# Nanobody mutations against an alphaproteobacterial NAD-binding protein

Target (possibly a single domain): MGQMVKVINNLMSVTALSIASEALVLATKAGLDPDILIEIVNSGSGSSNATMTKIPKFVLTRSFDFGFSIGLSAKDIRLCLEESDALGVPMIVGGAVRQLLTVAKSDLGADADLTEIIKPIEDWAGVTVAGGKARG

Starting nanobody, numbered sequentially: DVQLVESGGGLVQAGGSLGLSCAASGTDISDKRVGWYRQAPGKQREMVATSYADVLTIYADSAKGRFTISRDNAKNTVYLQMNSLKPEDTAVYYCNYRRHDSKGIREDYWGQGTQVTVSS

Modelled complex:
């Protein structure tokens, strides 16, 4: 039961990071300032732990040193999805998140920081998401 | 040591087809990012197709609908099937494996390349 809560929490957390990463790439491609986007999102209903903490601290700075690996996240998501299947709970959004983690793992390796999952998305779009200080 | 050896290039008429293969050694490609790039004379090397493990393939716009990347993980080999070839596809085609070292620095491994020439 405690393991189930952990993997559900981690699925929800990485899902927020995943969609925020896609949104930031989209916004950057469209010419928006990612610092301003995050500020606006964080004052509205689109806010999440990812947009409040992981994105500004580790992605916009390009430091990518959150301290949790893609490999560990992929394990937790796999375990969560296996349990959801066993209990008969279809997971459409979770399945898409698992696919992104597998892509990121194949590209960056299992030891890469979880916040680096934006990098394959950046590659596809031909942009780099960076805050004003990192753009220097 | 990682080695990539391309084969299958040659001369083909416009509208024709050609299959390229890339035998990898020194690493197991089954869970890796591998792909095909090409370089025409006087131009920069460009992505043609990328395969992320067995879950996602990405194609350049110029290749969509005409080219197919595939793998045989048991043979540690990646393929590029090229159909409806055009003179603009003339280039040296390179197999690519990308990894990140322990410090997170991107490393690309390339084969020697195989020439594809499409005549009108």
């Amino acid at each position: 039961m405690g393991q189930m809560v952990k993997v559900i929490n981690n699925l929800m957390s990485v899902t927020a990071l995943s969609i925020a990463s896609e949104a930031l790439v989209l916004a950057t491609k469209a010419g928006l300032d990612p610092d301003i986007l995050i500020e606006i999102v964080n004052s509205g209903s689109g806010s999440s732990n990812a947009t409040m903490t992981k994105i500004p601290k580790f992605v916009l700075t390009r430091s990518f040193d959150f301290g949790f690996s893609i490999g560990l996240s992929a394990k937790d998501i796999r375990l969560c999805l296996e349990e959801s299947d066993a209990l008969g709970v279809p997971m459409i959004v979770g399945g898409a998140v698992r696919q992104l983690l597998t892509v990121a793992k194949s590209d960056l390796g299992a030891d890469a920081d979880l916040t680096e999952i934006i990098k394959p998305i950046e590659d596809w779009a031909g942009v780099t998401v960076a805050g004003g200080k990192a753009r220097g | 040591d990682v080695q990539l050896v391309e084969s299958g290039g040659g001369l083909v008429q416009a509208g024709g087809s050609l299959g390229l293969s890339c035998a990898a050694s020194g690493t197991d490609i089954s869970d890796k990012r591998v792909g095909w790039y090409r370089q025409a004379p006087g131009k920069q090397r460009e992505m043609v197709a990328t395969s992320y493990a067995d879950v996602l393939t990405i194609y350049a716009d110029s290749a969509k609908g005409r080219f197919t990347i595939s793998r045989d993980n048991a043979k540690n080999t990646v393929y590029l099937q090229m159909n409806s070839l055009k003179p603009e596809d003339t280039a040296v085609y390179y197999c690519n494996y990308r990894r990140h070292d322990s410090k997170g620095i991107r490393e690309d491994y390339w084969g020697q390349g195989t020439q594809v020439t499409v005549s009108s």

All structures and binding effects here are computed rather than measured.

## Trial 1: A53D/D101P/R106A

The binder's Ala53 (CDR2) grazes target Thr102 and Ser106, while its Asp101 and Arg106 (CDR3) make no lasting contact. The variant's predicted engagement with the target fades sharply. Asp53 rests against Thr102, and binder His100 loses its hydrogen bond to the target's Asp107 backbone. Proline may reshape CDR3.

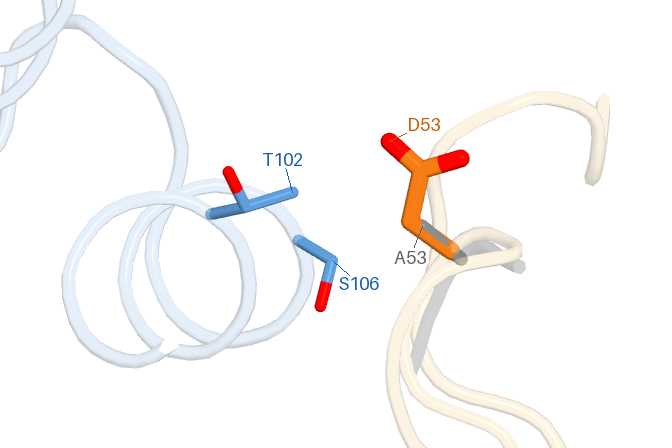
A53D near target Thr102 and Ser106, with the old side chain gray, the new orange and target residues blue. Here and below, any dashes link polar atoms that lie close in one sampled model; the discussion ignores those that don't recur across predictions.

## Trial 2: Y52I/L56I/H100M

Binder Tyr52 packs against target Val103, Asp107 and Trp124, hydrogen-bonding to the last. Leu56 touches Val103 and Trp124, and His100 contacts Asp107 and Leu108. Y52I/L56I/H100M on the target: probable severe impairment. No reliable pose emerges, perhaps because isoleucine and methionine cannot supply the side-chain hydrogen bonds.

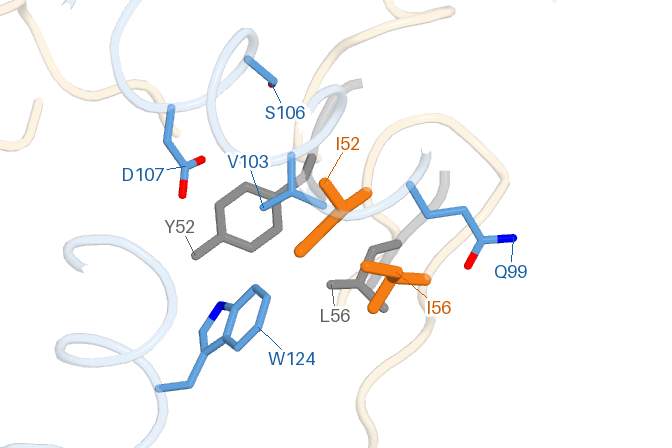
Y52I/L56I with target Val103, Asp107 and Trp124.

## Trial 3: R33W/Y52F/A53P

Binder Arg33 (CDR1) forms salt bridges with target Asp107 and Asp123 and a backbone hydrogen bond with Ser106. Tyr52 bonds to Trp124, and Ala53 skims Thr102. Predicted affinity stands far below that of the parent sequence, still the starting design. The placement is uncertain; losing arginine's charge and tyrosine's hydroxyl could both contribute.

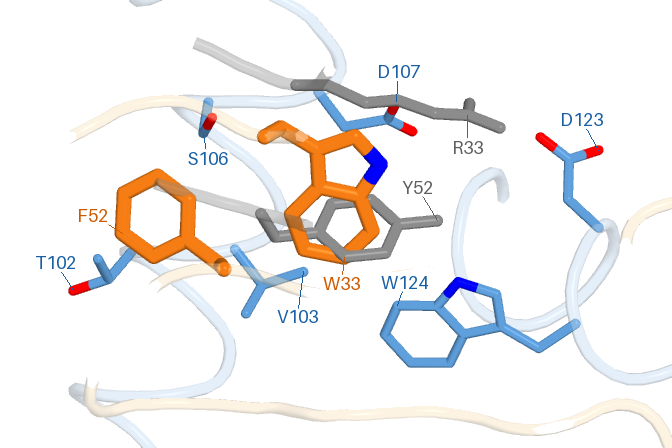
R33W/Y52F with target Asp107, Asp123 and Trp124.

## Trial 4: A53Q/L56V

Binder Ala53 brushes target Thr102 and Ser106, and Leu56 lies against Val103 and Trp124. Engagement likely weakens greatly. Gln53 packs against Thr102, while Val56 touches Gln99 and Val103 but misses Trp124. Binder Val55 also loses its backbone hydrogen bond to Gln99. Valine may be too short, or glutamine may displace the loop.

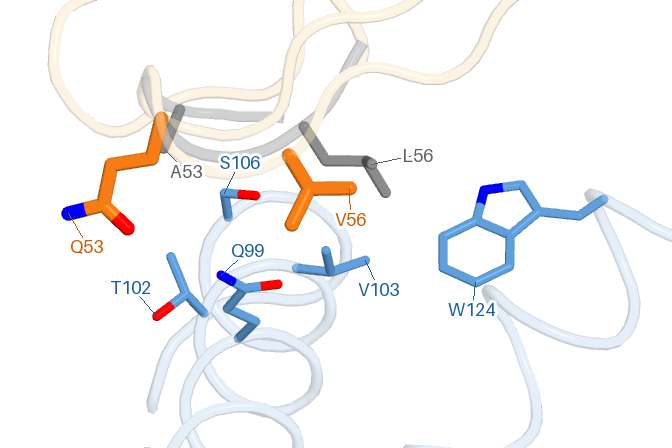
A53Q/L56V with target Gln99, Thr102, Val103 and Trp124.

## Trial 5: D31F/A53M

Binder Asp31 (CDR1) and Ala53 both lightly touch target Ser106, with Ala53 also near Thr102. D31F/A53M on the target: a probable large setback. The model finds no dependable pose. Both replacements add bulk, for which there may be little room beside this helix.

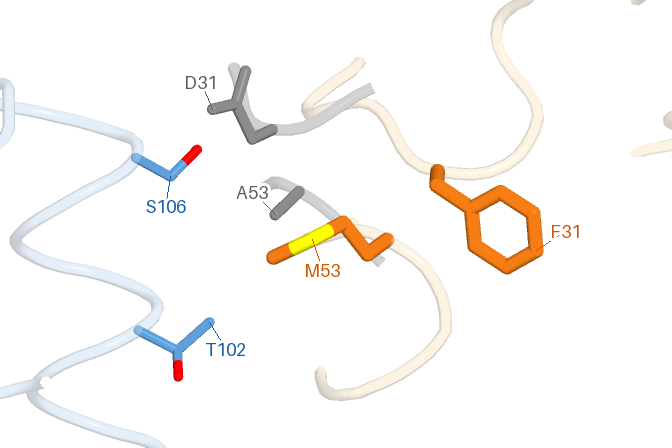
D31F/A53M with target Thr102 and Ser106.

## Trial 6: V55S/H100V

Binder Val55 packs against target Gln99 and Thr102, and His100 hydrogen-bonds to the Asp107 backbone. Expected affinity falls far below the parent's. No trustworthy arrangement appears. Serine plausibly gives up nonpolar packing, and valine's side chain cannot hydrogen-bond.

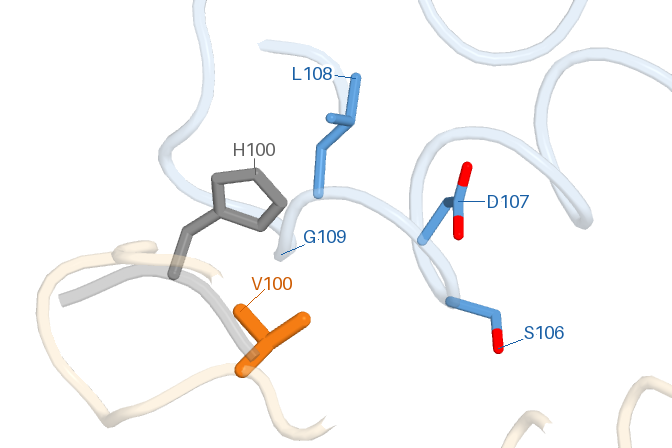
H100V with target Asp107 and Leu108.

## Trial 7: L56M/I58F

In CDR2, Leu56 contacts target Val103 and Trp124, and Ile58 contacts Trp124. The variant's engagement likely intensifies, and it becomes the parent sequence. Met56 and Phe58 keep the same partners. A flexible methionine and an aromatic ring may fit more snugly around the tryptophan, though their contributions cannot be separated.

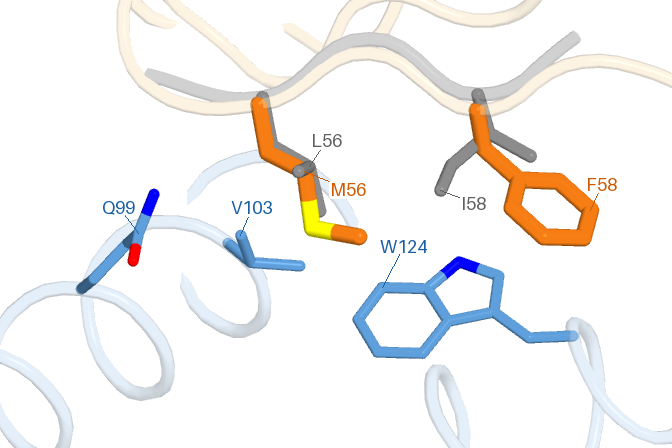
L56M/I58F with target Val103 and Trp124.

## Trial 8: K32R/T57S/H100R

Binder Lys32 grazes target Ser106, Thr57 has no stable contact, and His100 touches Leu108 and bonds to the Asp107 backbone. K32R/T57S/H100R on the target: probable improvement, and the mutations are all carried forward.

Arg32 hydrogen-bonds to the Ser106 backbone, and Ser57 remains without a partner. Arg100 forms a salt bridge with target Glu116, despite the like charge of nearby Lys119. Binder Arg98 gains a bridge to Asp107. Better charge pairing with this acidic surface is a plausible explanation.

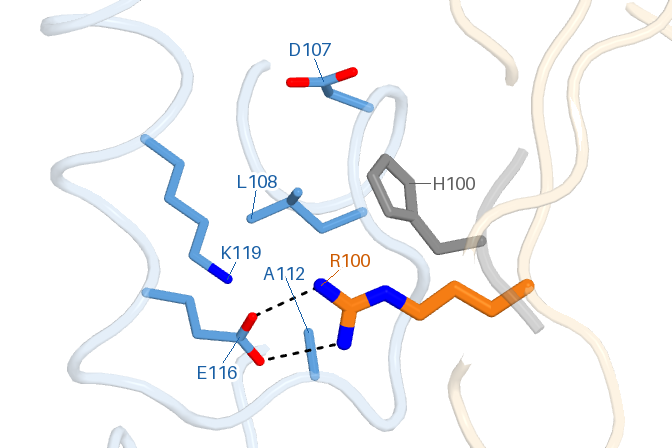
H100R with target Asp107, Glu116 and Lys119.

## Trial 9: M56L/R100Y

Binder Met56 rests on target Val103 and Trp124, and Arg100 pairs with Glu116. Modelled affinity stands below the parent's. The restored Leu56 keeps the same partners, while Tyr100 packs against Leu108. That packing may not repay the lost salt bridge, although the reversion could also cost something.

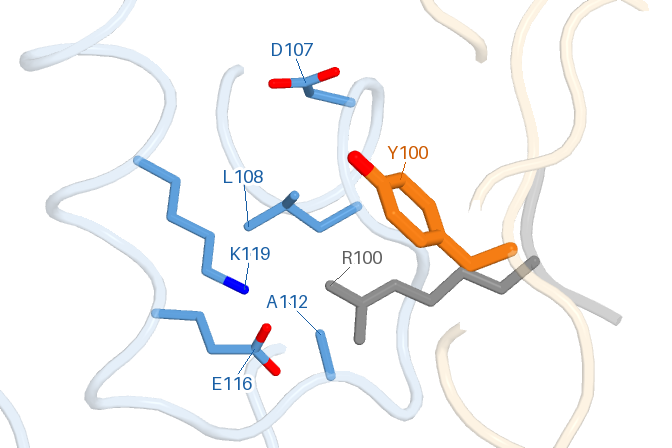
R100Y with target Leu108, Glu116 and Lys119.

## Trial 10: R33H/R100Y

Binder Arg33 bridges to target Asp107, and Arg100 to Glu116. Predicted engagement drops steeply, with no well-defined pose. Histidine is shorter than arginine and mostly neutral, and tyrosine is uncharged, so both pairings probably disappear.

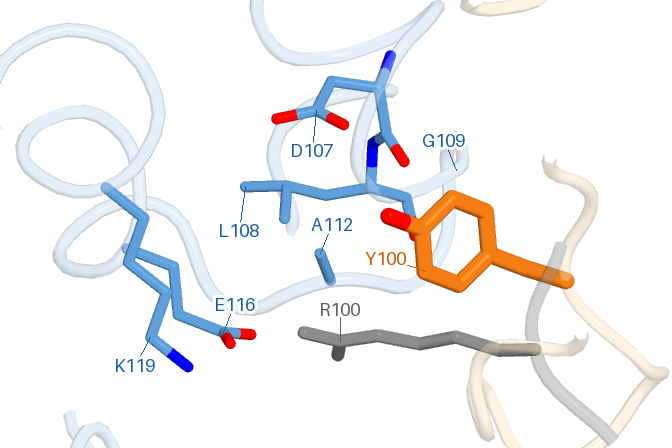
R100Y overlaid on the parent's pose, with target Asp107 and Glu116.

## Trial 11: R98F/R100L

In CDR3, Arg98 pairs with target Asp107 and Asp123, and Arg100 with Glu116. R98F/R100L on the target: probable heavy impairment. The nanobody cannot be placed reliably, perhaps because hydrophobic side chains leave these carboxylates uncompensated.

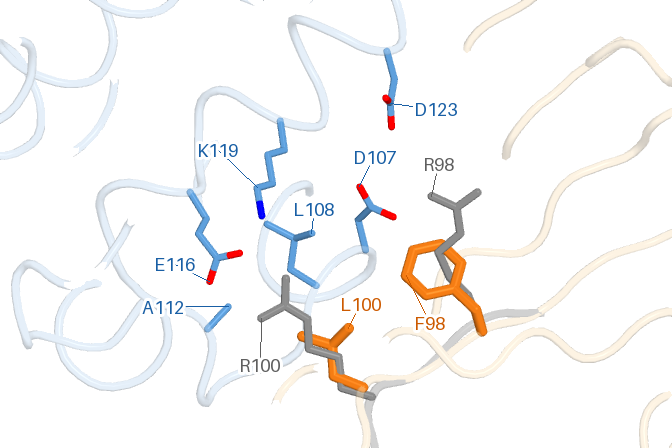
R98F/R100L overlaid on the parent's pose, with target Asp107, Glu116 and Asp123.

## Trial 12: R32N/Y52F/F58L

Binder Arg32 hydrogen-bonds to the target's Ser106 backbone. Tyr52 and Phe58 pack against Trp124, with Tyr52 also hydrogen-bonding to it. Computed affinity lies far below the parent's, and the pose is unresolved. Asparagine has less reach, phenylalanine lacks the hydroxyl and leucine lacks a ring; any of these might matter.

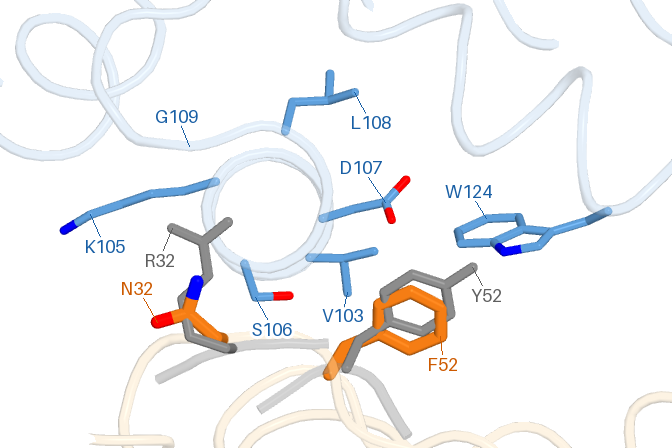
R32N/Y52F with target Ser106 and Trp124.

## Trial 13: V34M/D101L/G104H/I105E

Binder Val34 in CDR1 and Asp101, Gly104 and Ile105 in CDR3 have no persistent target contact. Engagement likely strengthens, and this variant becomes the parent sequence.

Of the new residues, only His104 reaches the target, brushing Arg62. Elsewhere, binder Arg100 gains packing against Ala112, and binder Lys103 gains packing against Phe64 and a backbone hydrogen bond to Lys119. Binder Arg98 loses its Asp107 bridge. The benefit seems indirect, perhaps from a repositioned CDR3, and no single mutation can be credited.

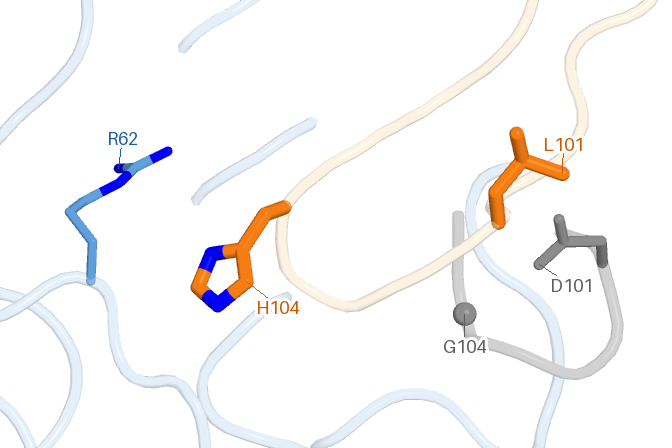
D101L/G104H with target Arg62, the old binder overlaid on the new pose.

## Trial 14: D31E/R33F/R106Y

Binder Asp31 skims target Ser106, and Arg33 pairs with Asp107. In this parent, binder Arg106 also bridges to Asp107 and Asp123. D31E/R33F/R106Y on the target: a probable major loss. No convincing pose results. Aromatic rings cannot replace these salt bridges, which may leave the aspartates poorly matched.

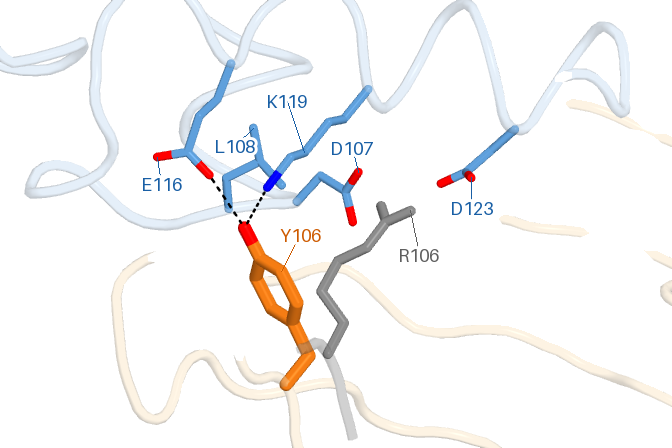
R106Y with target Asp107 and Asp123.

## Trial 15: D31S/R100F

Binder Asp31 lightly contacts target Ser106, while Arg100 lies along Leu108 and Ala112 and pairs with Glu116. Predicted affinity ends up far below the parent's. Ser31 keeps the light contact. Phe100 packs against Asp107 and Leu108 instead of reaching Glu116, and binder Arg106 loses its bridges to Asp107 and Asp123. The ring may disrupt the surrounding charge network.

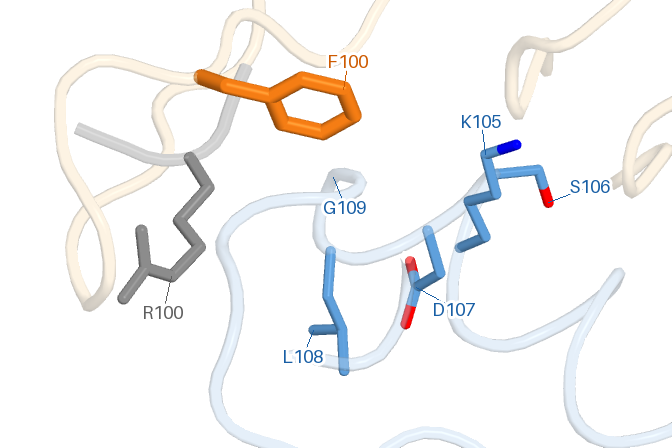
R100F with target Asp107 and Leu108, the old binder overlaid on the new pose.

## Trial 16: R100E/K103I/R106G

Binder Arg100 pairs with target Glu116, and binder Arg106 with Asp107 and Asp123. Binder Lys103 packs against Phe64 and Asp65 and bonds through the backbone to Lys119. Engagement likely collapses, and the binding position is left uncertain. The mutations strip positive charge from CDR3, and Glu100 may repel Glu116.

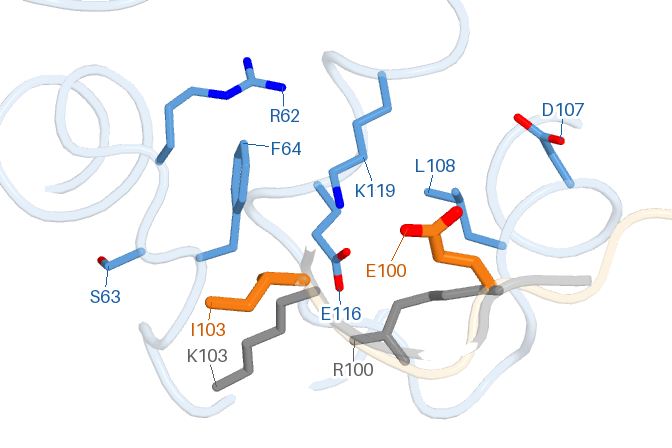
R100E/K103I with target Phe64, Glu116 and Lys119.

## Final design

The best design comes from trial 13 and carries K32R/V34M/L56M/T57S/I58F/H100R/D101L/G104H/I105E. Its interface is confidently modelled, and its predicted binding far exceeds that of the starting nanobody.

Final sequence: DVQLVESGGGLVQAGGSLGLSCAASGTDISDRRMGWYRQAPGKQREMVATSYADVMSFYADSAKGRFTISRDNAKNTVYLQMNSLKPEDTAVYYCNYRRRLSKHEREDYWGQGTQVTVSS

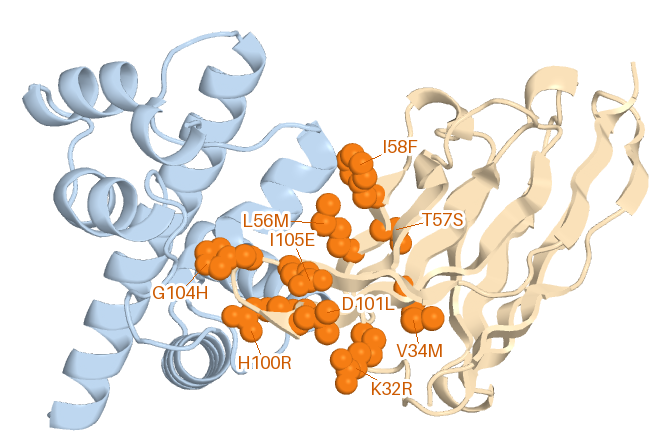
The final complex, with the target pale blue, the binder pale orange and side chains changed from the start as orange spheres.

## What the target wants

The predictions favor hydrophobic and aromatic side chains in CDR2. Binder Tyr52, Met56 and Phe58 surround target Trp124, with Tyr52 adding a hydrogen bond and, along with Met56, covering Val103. Binder Val55 sits against Gln99 and Thr102.

They also favor long, positive side chains facing the target's acids: binder Arg33 at Asp107, Arg98 at Asp123, Arg106 at both, and Arg100 at Glu116. Binder Lys103 extends the interface to the target's Phe64–Asp65 loop, and CDR3 positions with little direct contact may help arrange these residues.

The predictions argue against neutral or acidic replacements for those arginines, enlarging binder Ala53, removing Tyr52's hydroxyl, or putting a β-branched residue at binder position 56. Every trial combines mutations, so each preference for an individual position remains an inference.